The site on this thioredoxin-like [2Fe-2S] ferredoxin, from the Bacteroidota/Chlorobiota group, poses a problem of desolvation. It consists largely of loops rich in charged and polar groups, and a binder must compensate for the water it strips from them. The binder here is an antibody Fv. All structures and effects on binding described below are computed predictions, not laboratory measurements.

The target sequence is: MSKKYELPSQVVCMCMGSKCRKYNKDYYKDLKDALKKSHLHHQVEILKTDCTGRCKFAPVVCFQPQNRWLIDFSEKEWQKNIQDLFEIKL

The starting Fv is: VH: QVQLVQSGSELKKPGASVKVSCKASGYTFTYFSLNWVRQAPGQGLEWMGWIYTEDGEPTYAQGFTGRFVFSLDTSVSTAYLQISSLKAEDTAVYYCARLGPPDPDTGTSPLELAVWGQGTTVTVSS VL: DIQMTQSPSTLSASVGDRVTITCRASQSIADMLAWYQQKPGKAPKLLIYKASSLLSGVPSRFSGSGSGTEFTLTISSLQPDDFATYYCQQRFNLPRTFGQGTKLEIK

The predicted pose of the binder on its target:
């Protein structure tokens, strides 16, 4: 298959509902910038989602295909998961 | 361009310590973790963990949380693996590695270890 | 930990042969599999990532296929430079784990 048709190997779903966006707005920007810096932005896709119905657990993200969900997480926990999955620094 | 150059082979006795170096060049050292991989004689590759190069925080695979210490000297873009209380079973080649550099044609990096040091042989014998 | 099992452990073949090496994961790893070539005294060299994506500079006679738990590395027409040990490796979850290796030898 040509590289034009290459799909990402990882997906990060980030909830942008009103409670989640309070945190995830900055996390999204940080991740997007770090992926671009390391040239991983074609391998890792960020999908922004509407409210997932988990507002009392904000912020919410999930990582696919692993089906790893983070809820009510700290910035340190966020950074750790990104570093573990993608071996980059935020 | 992007290179990892390791220190030379070591011959040690049981109970001694060894410190292997991995000097990076051709990229911003603090942007990528450095992985350590072990290969015992006649055996396969075993991931030992990595170290975040900006703050020096290590992550160790299970089984490497005791006598193995990852560290850095960012002033010389160098990572270190120290093994204390050496045992005969620590005889192996030790590699440092990082995620691959961008493909010059596409600008995208593989999410896999494409840059490797040449390896450091540590031999532990009486 | 995700276990990676390669077969065969050793493969004897002649220049020009078509060679297939298999790798089986103990659980689904999607397409998050890499193939490495290693020659004696040398570091591993990445050949294929994402199960089937050939790294720039790797000869087109190398190909990879598979997803889930079953993967293959194929060399369509074996060349002298291809005699080496081959490892599969997953990064679906930590720790990264490698297959035990397949040594490809001259028949």
């Amino acid at each position: 298959m040509s590289k034009k048709y290459e799909l990402p190997s990882q997906v990060v779903c980030m909830c942008m509902g009103s409670k989640c966006r309070k945190y995830n707005k900055d996390y999204y920007k940080d991740l997007k910038d770090a992926l671009k810096k390391s040239h991983l932005h074609h391998q890792v896709e960020i999908l922004k989602t509407d409210c997932t119905g988990r507002c009392k657990f904000a912020p919410v993200v999930c990582f696919q295909p692993q089906n790893r969900w983070l809820i009510d997480f700290s910035e340190k926990e966020w950074q750790k998961n990104i570093q573990d999955l993608f071996e980059i620094k935020l | 361009q992007v290179q990892l150059v390791q220190s030379g082979s070591e011959l040690k006795k049981p109970g001694a310590s060894v410190k292997v170096s991995c000097k990076a060049s051709g990229y911003t050292f603090t942007y990528f973790s450095l992985n350590w991989v072990r290969q015992a004689p006649g055996q396969g590759l075993e991931w030992m963990g990595w170290i975040y190069t900006e703050d020096g925080e290590p992550t160790y695979a299970q089984g490497f949380t005791g006598r193995f210490v990852f560290s850095l000297d960012t002033s010389v873009s160098t990572a270190y693996l120290q093994i204390s209380s050496l045992k005969a079973e620590d005889t192996a080649v030790y590699y440092c590695a990082r995620l691959g550099p961008p493909d010059p044609d596409t600008g995208t990096s593989p999410l896999e270890l494409a840059v490797w040091g040449q390896g450091t042989t540590v031999t532990v014998s009486s | 930990d995700i276990q990676m099992t390669q077969s065969p452990s050793t493969l004897s073949a002649s220049v020009g042969d078509r060679v297939t090496i298999t790798c089986r994961a103990s659980q689904s790893i999607a397409d998050m599999l890499a193939w490495y070539q290693q020659k004696p005294g040398k570091a591993p060299k990445l050949l294929i990532y994402k199960a089937s994506s050939l790294l720039s500079g790797v000869p087109s006679r190398f190909s990879g296929s598979g997803s889930g738990t079953e993967f293959t590395l194929t060399i369509s027409s074996l060349q002298p430079d291809d005699f080496a040990t081959y490892y599969c490796q997953q990064r679906f979850n930590l720790p990264r784990t490698f297959g035990q290796g397949t040594k490809l030898e001259i028949k």

Binder residues carry the prefix H: (heavy) or L: (light), target residues carry none, and numbering is sequential along each chain. Each variant is built on and compared with the baseline, the best design so far, which changes only when a variant improves on it.

L:Lys50→Arg alters a CDR-L2 lysine that forms a salt bridge with Glu6, hydrogen-bonds to the Leu7 backbone and lies against Ser9. The change is predicted to be neutral for binding. Arginine gives up the salt bridge but adds a hydrogen bond to the Pro8 backbone, plausibly an even exchange.

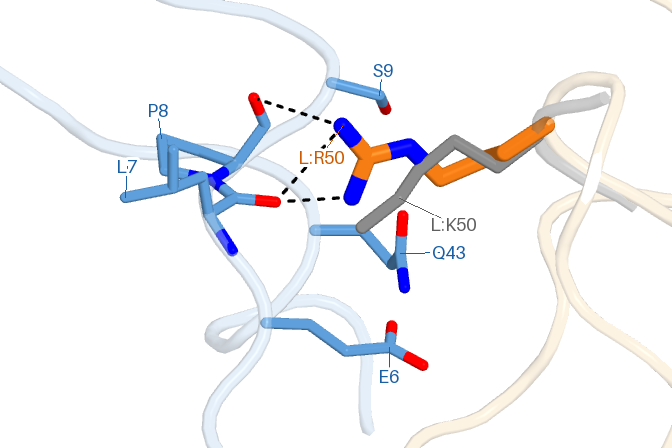
L:Lys50→Arg beside Glu6, Leu7, Pro8 and Ser9, with the old side chain gray, the new one orange and target residues blue. Only one of the repeated predictions is pictured each time, with dashes for its possible hydrogen bonds; only those that persist from model to model count as bonds in the text.

H:Leu113→Thr replaces a CDR-H3 leucine that only grazes Glu87. The modelled interaction loses much of its strength against the baseline, and no reliable pose emerges. So slight a contact does not explain the loss; the leucine may instead support the loop's conformation.

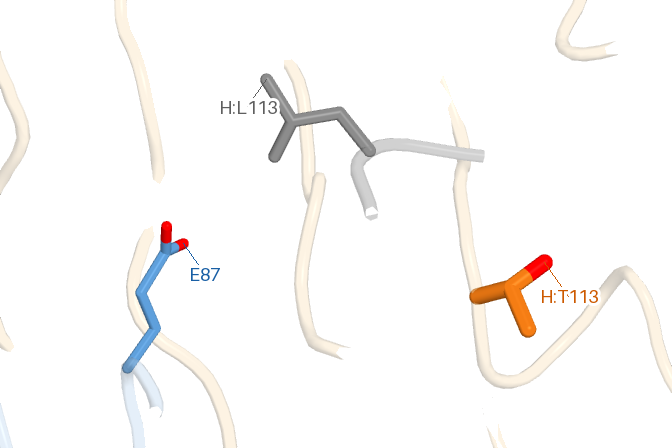
H:Leu113→Thr near Glu87, with the variant laid onto the baseline pose.

H:Glu54→Gln/H:Pro102→Leu changes a CDR-H2 residue resting on Lys89 and a CDR-H3 residue resting on His39. The binder is expected to match the baseline in affinity. Both contacts loosen, but new ones elsewhere, including a hydrogen bond from H:Ser33 to the Glu87 backbone, may compensate.

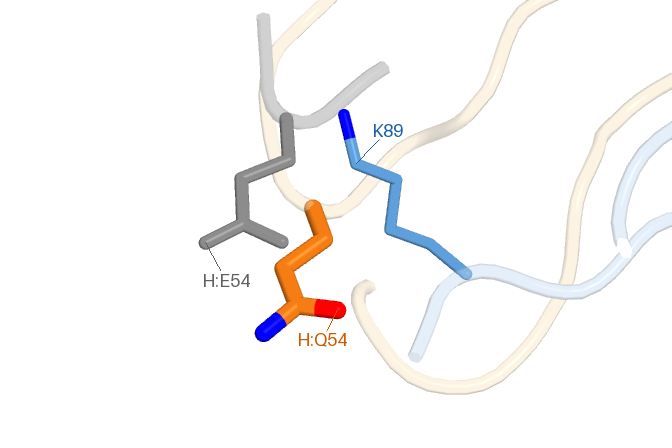
H:Glu54→Gln beside Lys89.

L:Arg91→His removes a CDR-L3 arginine that pairs with Glu87 and hydrogen-bonds to the Leu85 backbone. The change is predicted to hurt binding. Histidine merely brushes Asp84, Leu85 and Glu87, probably because it lacks the reach and hydrogen-bonding capacity of arginine.

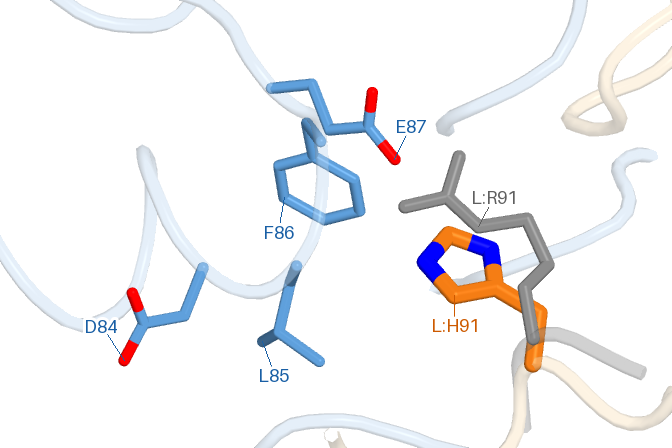
L:Arg91→His beside Asp84, Leu85 and Glu87.

L:Phe92→Asn affects the next residue, which covers Pro65 and Gln66 and bonds to the latter through its backbone. The computed interaction loses strength against the baseline. Asparagine keeps only marginal contact with Gln66, suggesting that this proline-containing patch prefers a broad nonpolar partner.

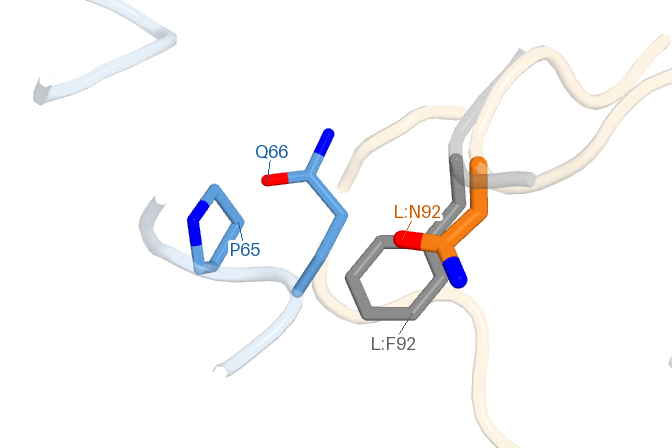
L:Phe92→Asn beside Pro65 and Gln66.

L:Ser53→Met/L:Arg91→Tyr replaces a CDR-L2 serine at the fringe of Glu6 along with the arginine that engages Leu85 and Glu87. The binder is expected to show a large loss in affinity. It cannot be placed with confidence; losing the arginine is a plausible cause, although the methionine may contribute.

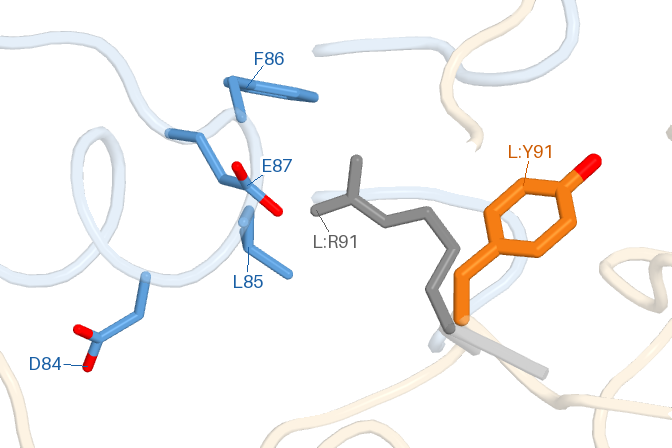
L:Arg91→Tyr with Asp84, Leu85 and Glu87.

L:Lys50→Tyr/L:Arg91→Phe puts aromatic rings in place of salt-bridge partners of Glu6 and Glu87. The change is predicted to hurt binding severely, leaving no dependable pose. Removing positive charge opposite both carboxylates is the likely reason, though the two effects cannot be separated.

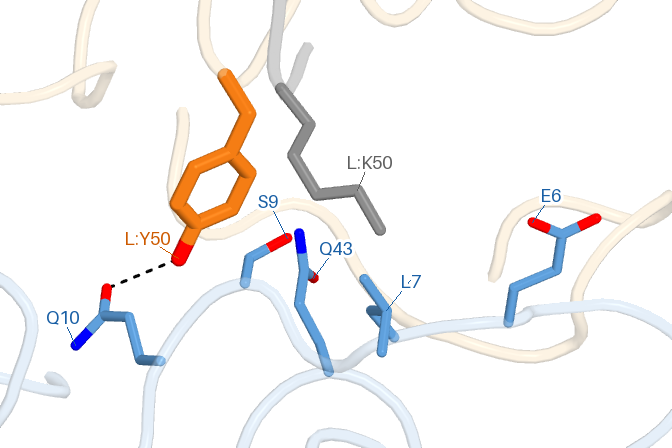
L:Lys50→Tyr with Glu6, Leu7 and Ser9.

H:Ser33→Asp/H:Ser109→Ala alters a CDR-H1 serine just within reach of Glu87 and a CDR-H3 serine bonded to the backbones of Ser38 and His39. The modelled interaction is far weaker than the baseline's, and its geometry is uncertain. Aspartate may repel Glu87, while alanine lacks a hydroxyl to offer the target backbone.

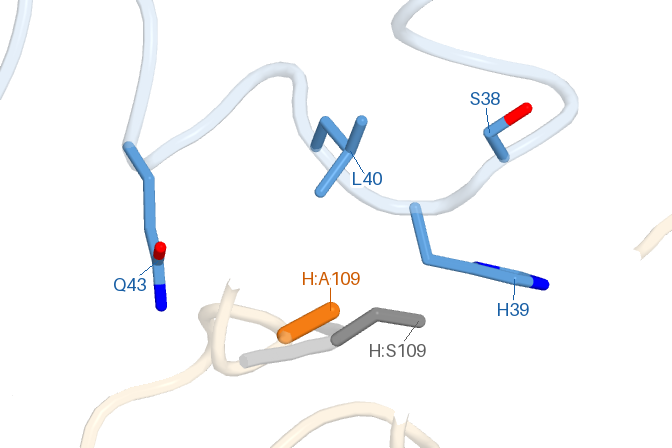
H:Ser109→Ala with Ser38, His39 and Leu40.

H:Leu99→Phe/L:Arg96→Ser changes two neighbours of Glu87, a CDR-H3 leucine packed against it and a CDR-L3 arginine paired with its charge. Predicted affinity falls far below the baseline's. No convincing complex forms, perhaps because the ring crowds the glutamate, the serine leaves its charge uncompensated, or both.

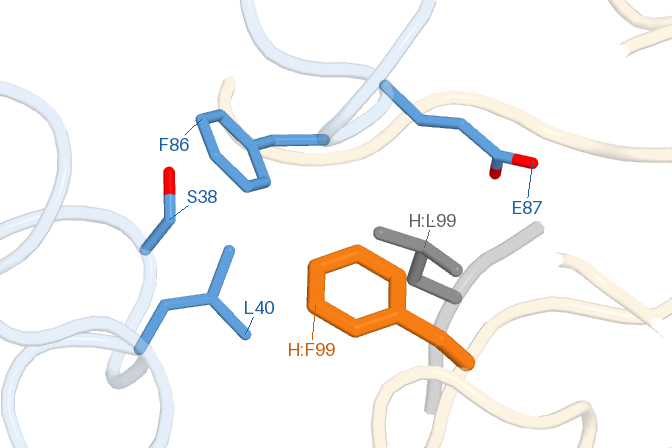
H:Leu99→Phe with Leu40, Phe86 and Glu87.

H:Tyr31→Phe/H:Ser109→Thr modifies the CDR-H1 ring lying on Lys37 and the serine that holds Ser38 and His39. The change is computed to be neutral for binding. Phenylalanine stays on Lys37 and adds a backbone hydrogen bond with Lys89, while threonine preserves the serine's bonds and reaches Leu40. Keeping a ring and a hydroxyl apparently suffices.

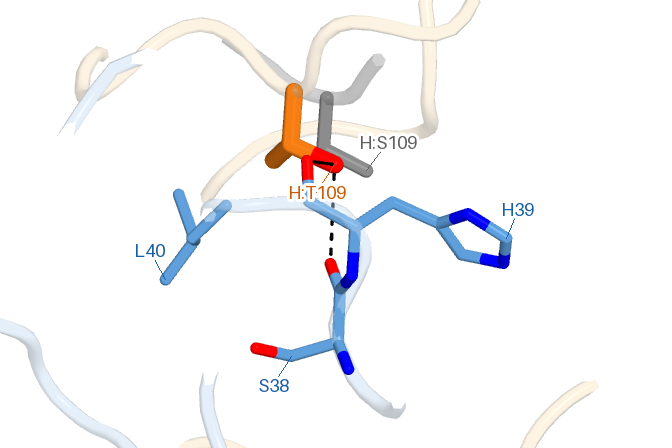
H:Ser109→Thr beside Ser38, His39 and Leu40.

L:Met32→Leu exchanges a CDR-L1 methionine that sits against Gln10 and Pro65. The modelled interaction gains strength, and this variant becomes the baseline. Leucine keeps both contacts and adds Ser9, while H:Ser33 gains a bond to the Glu87 backbone. A branched, less flexible side chain may fit this surface at a lower entropic cost.

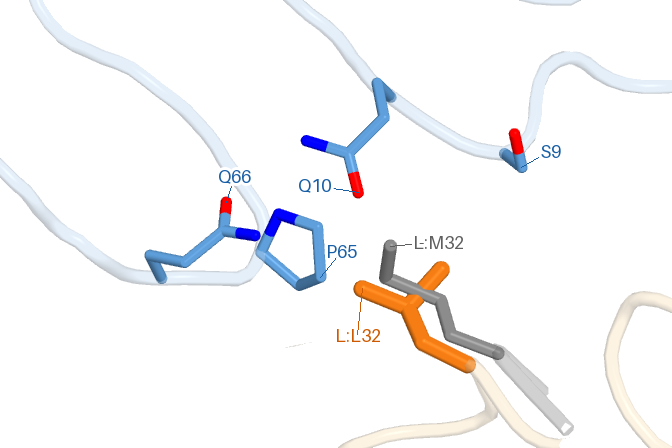
L:Met32→Leu beside Ser9, Gln10 and Pro65.

H:Asn35→Arg/H:Tyr52→Met replaces a CDR-H1 asparagine hydrogen-bonded to Glu87 and a CDR-H2 tyrosine that contacts Gln83 and Glu87 and bonds to the Gln83 backbone. The binder is expected to show parity in affinity with the baseline. Arginine forms a salt bridge with Glu87 and methionine extends to Ile88 and Lys89, but losses, including the packing of H:Leu99 against Glu87, may cancel these gains.

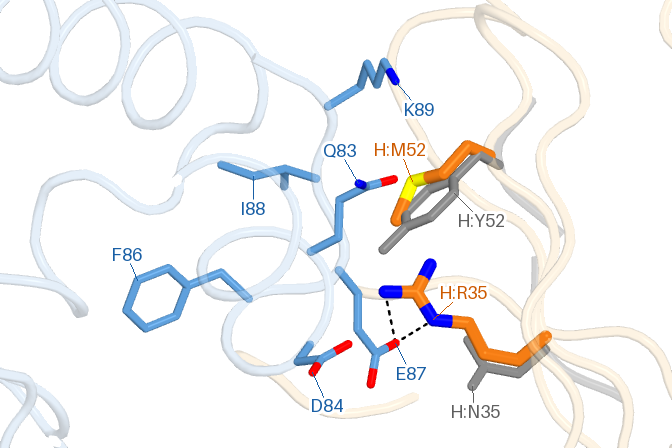
H:Asn35→Arg/H:Tyr52→Met beside Gln83, Glu87, Ile88 and Lys89.

H:Tyr52→Phe/L:Leu55→Gln takes the hydroxyl from that same tyrosine and alters a CDR-L2 residue with no persistent target contact. The change is predicted to help binding, and both replacements are carried forward. Phenylalanine lies along Gln83, Glu87, Ile88 and Lys89, while L:Gln55 stays off the target. Glu87 gains a side-chain hydrogen bond from H:Ser33 and loses its salt bridge to L:Arg91. The ring may settle better without its hydroxyl, but neither replacement can be credited alone.

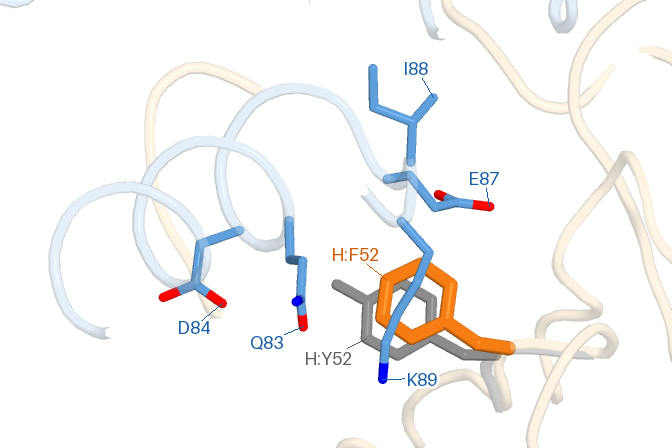
H:Tyr52→Phe beside Gln83, Glu87, Ile88 and Lys89.

H:Phe32→Leu/L:Leu32→Glu changes a CDR-H1 ring touching Ser38 and the leucine covering Ser9, Gln10 and Pro65. The computed interaction loses strength against the baseline. H:Leu32 scarcely reaches Ser38, and L:Glu32 bonds to Gln10 and stays on Pro65 but gives up Ser9. The cost of partly burying a carboxylate is a possible cause, although this pair does not isolate it.

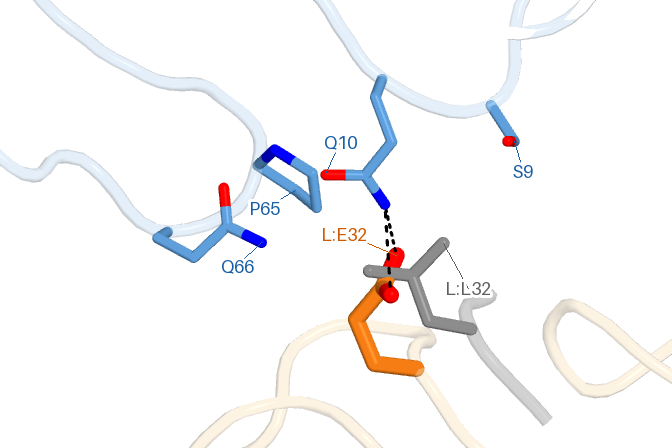
L:Leu32→Glu beside Ser9, Gln10 and Pro65.

H:Asp103→Asn neutralizes a CDR-H3 residue that makes no lasting contact with the target. Predicted affinity remains level with the baseline's. The asparagine is equally uninvolved, so this charge seems to matter little, and a regained bond from H:Ser109 to the His39 backbone brings no evident benefit.

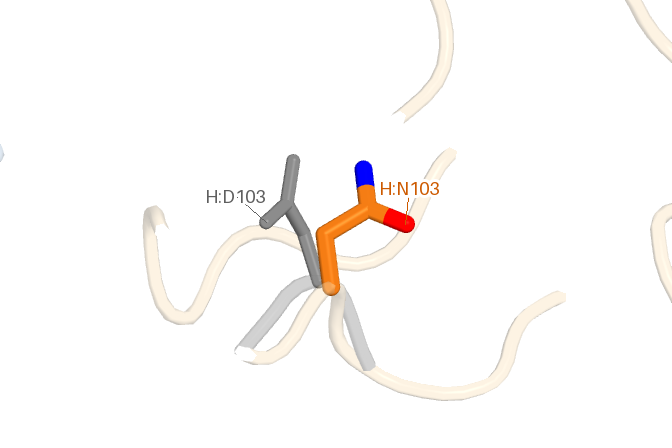
H:Asp103→Asn, with no target residue close enough to be drawn.

H:Phe32→Pro/H:Leu111→Gly removes the ring on Ser38 and a CDR-H3 side chain packed against Leu40 and Phe86. The change is predicted to help binding, and the pair enters the baseline. Proline makes no stable contact and glycine only skims Leu40 and Gln43, but H:Tyr31 moves from Lys37 to Ser38 and Ile88, and H:Glu54 settles against Lys89. The new residues' own contacts do not explain the gain, which may reflect reshaped loops.

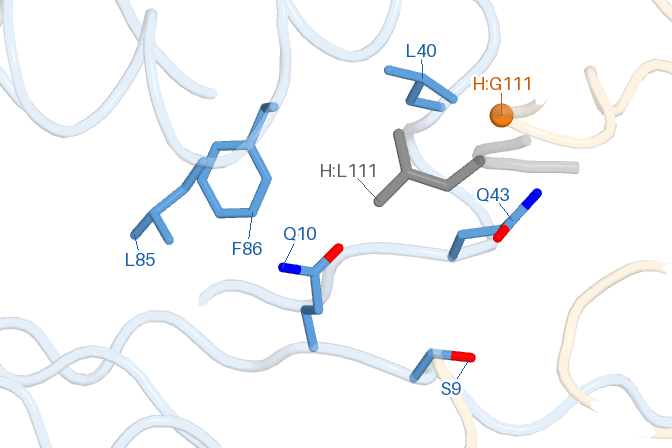
H:Leu111→Gly beside Leu40, Gln43 and Phe86.

H:Glu54→Trp places a bulky ring where glutamate rests on Lys89. The modelled interaction loses strength against the baseline. Tryptophan bonds to Gln83 and covers Gln83, Ile88 and Lys89, but H:Phe52 loses its hold on Glu87, Ile88 and Lys89. The two rings appear to compete for one surface.

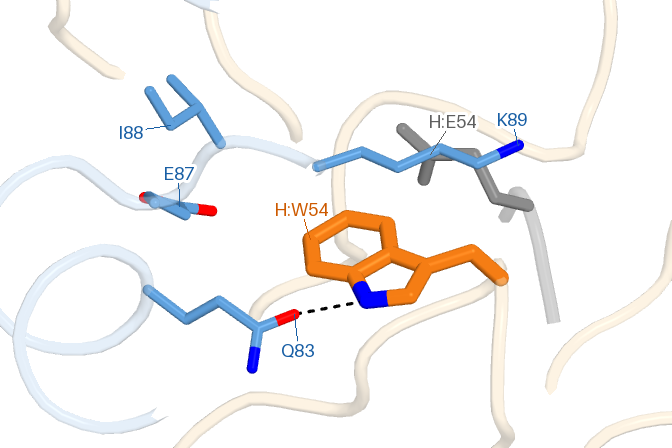
H:Glu54→Trp beside Gln83, Ile88 and Lys89.

The best design overall carries H:Phe32→Pro/H:Tyr52→Phe/H:Leu111→Gly/L:Met32→Leu/L:Leu55→Gln. It is predicted to bind far better than the starting Fv, with a confidently modelled interface.

Its sequence is: VH: QVQLVQSGSELKKPGASVKVSCKASGYTFTYPSLNWVRQAPGQGLEWMGWIFTEDGEPTYAQGFTGRFVFSLDTSVSTAYLQISSLKAEDTAVYYCARLGPPDPDTGTSPGELAVWGQGTTVTVSS VL: DIQMTQSPSTLSASVGDRVTITCRASQSIADLLAWYQQKPGKAPKLLIYKASSLQSGVPSRFSGSGSGTEFTLTISSLQPDDFATYYCQQRFNLPRTFGQGTKLEIK

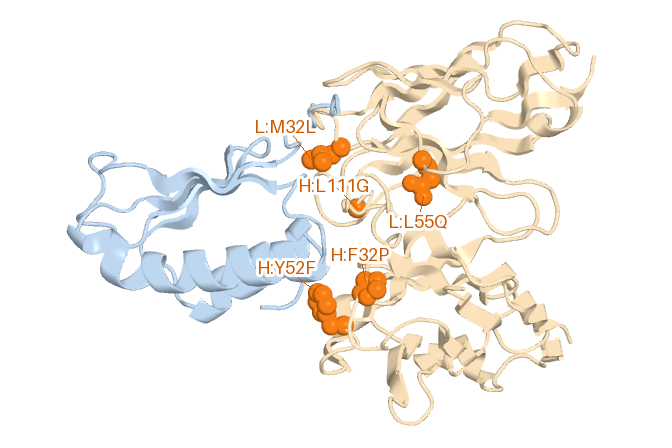
The whole final complex, with the target pale blue, the binder pale orange and the side chains that differ from the start as orange spheres.

The predictions favor a binder that surrounds Glu87 with hydrogen-bond donors at H:Ser33 and H:Asn35 and with nonpolar surface from H:Trp50, H:Phe52 and H:Leu99. Nearby, H:Asp55 and H:Glu57 supply negative charge to Lys89. The Pro65 patch is best served by hydrophobic side chains, L:Leu32 and L:Phe92, while Ser or Thr suits H:109 against His39, and Lys or Arg suits L:50 near Glu6 and Leu7. Arginine is favored at L:91 and, on evidence from a paired replacement only, at L:96. In the best design these arginines hydrogen-bond to Gln10 and Gln43 and to the Asp84 and Leu85 backbones, respectively, so their value probably extends beyond salt bridges.

The predictions disfavor rings at L:91, a small polar residue at L:92, threonine at H:113 and tryptophan at H:54. Paired replacements also caution, less firmly, against acids at H:33 or L:32 and extra bulk at H:99. Added contacts alone are a poor guide on this surface, where a larger side chain can displace a useful neighbour and smaller ones can accompany a better predicted fit.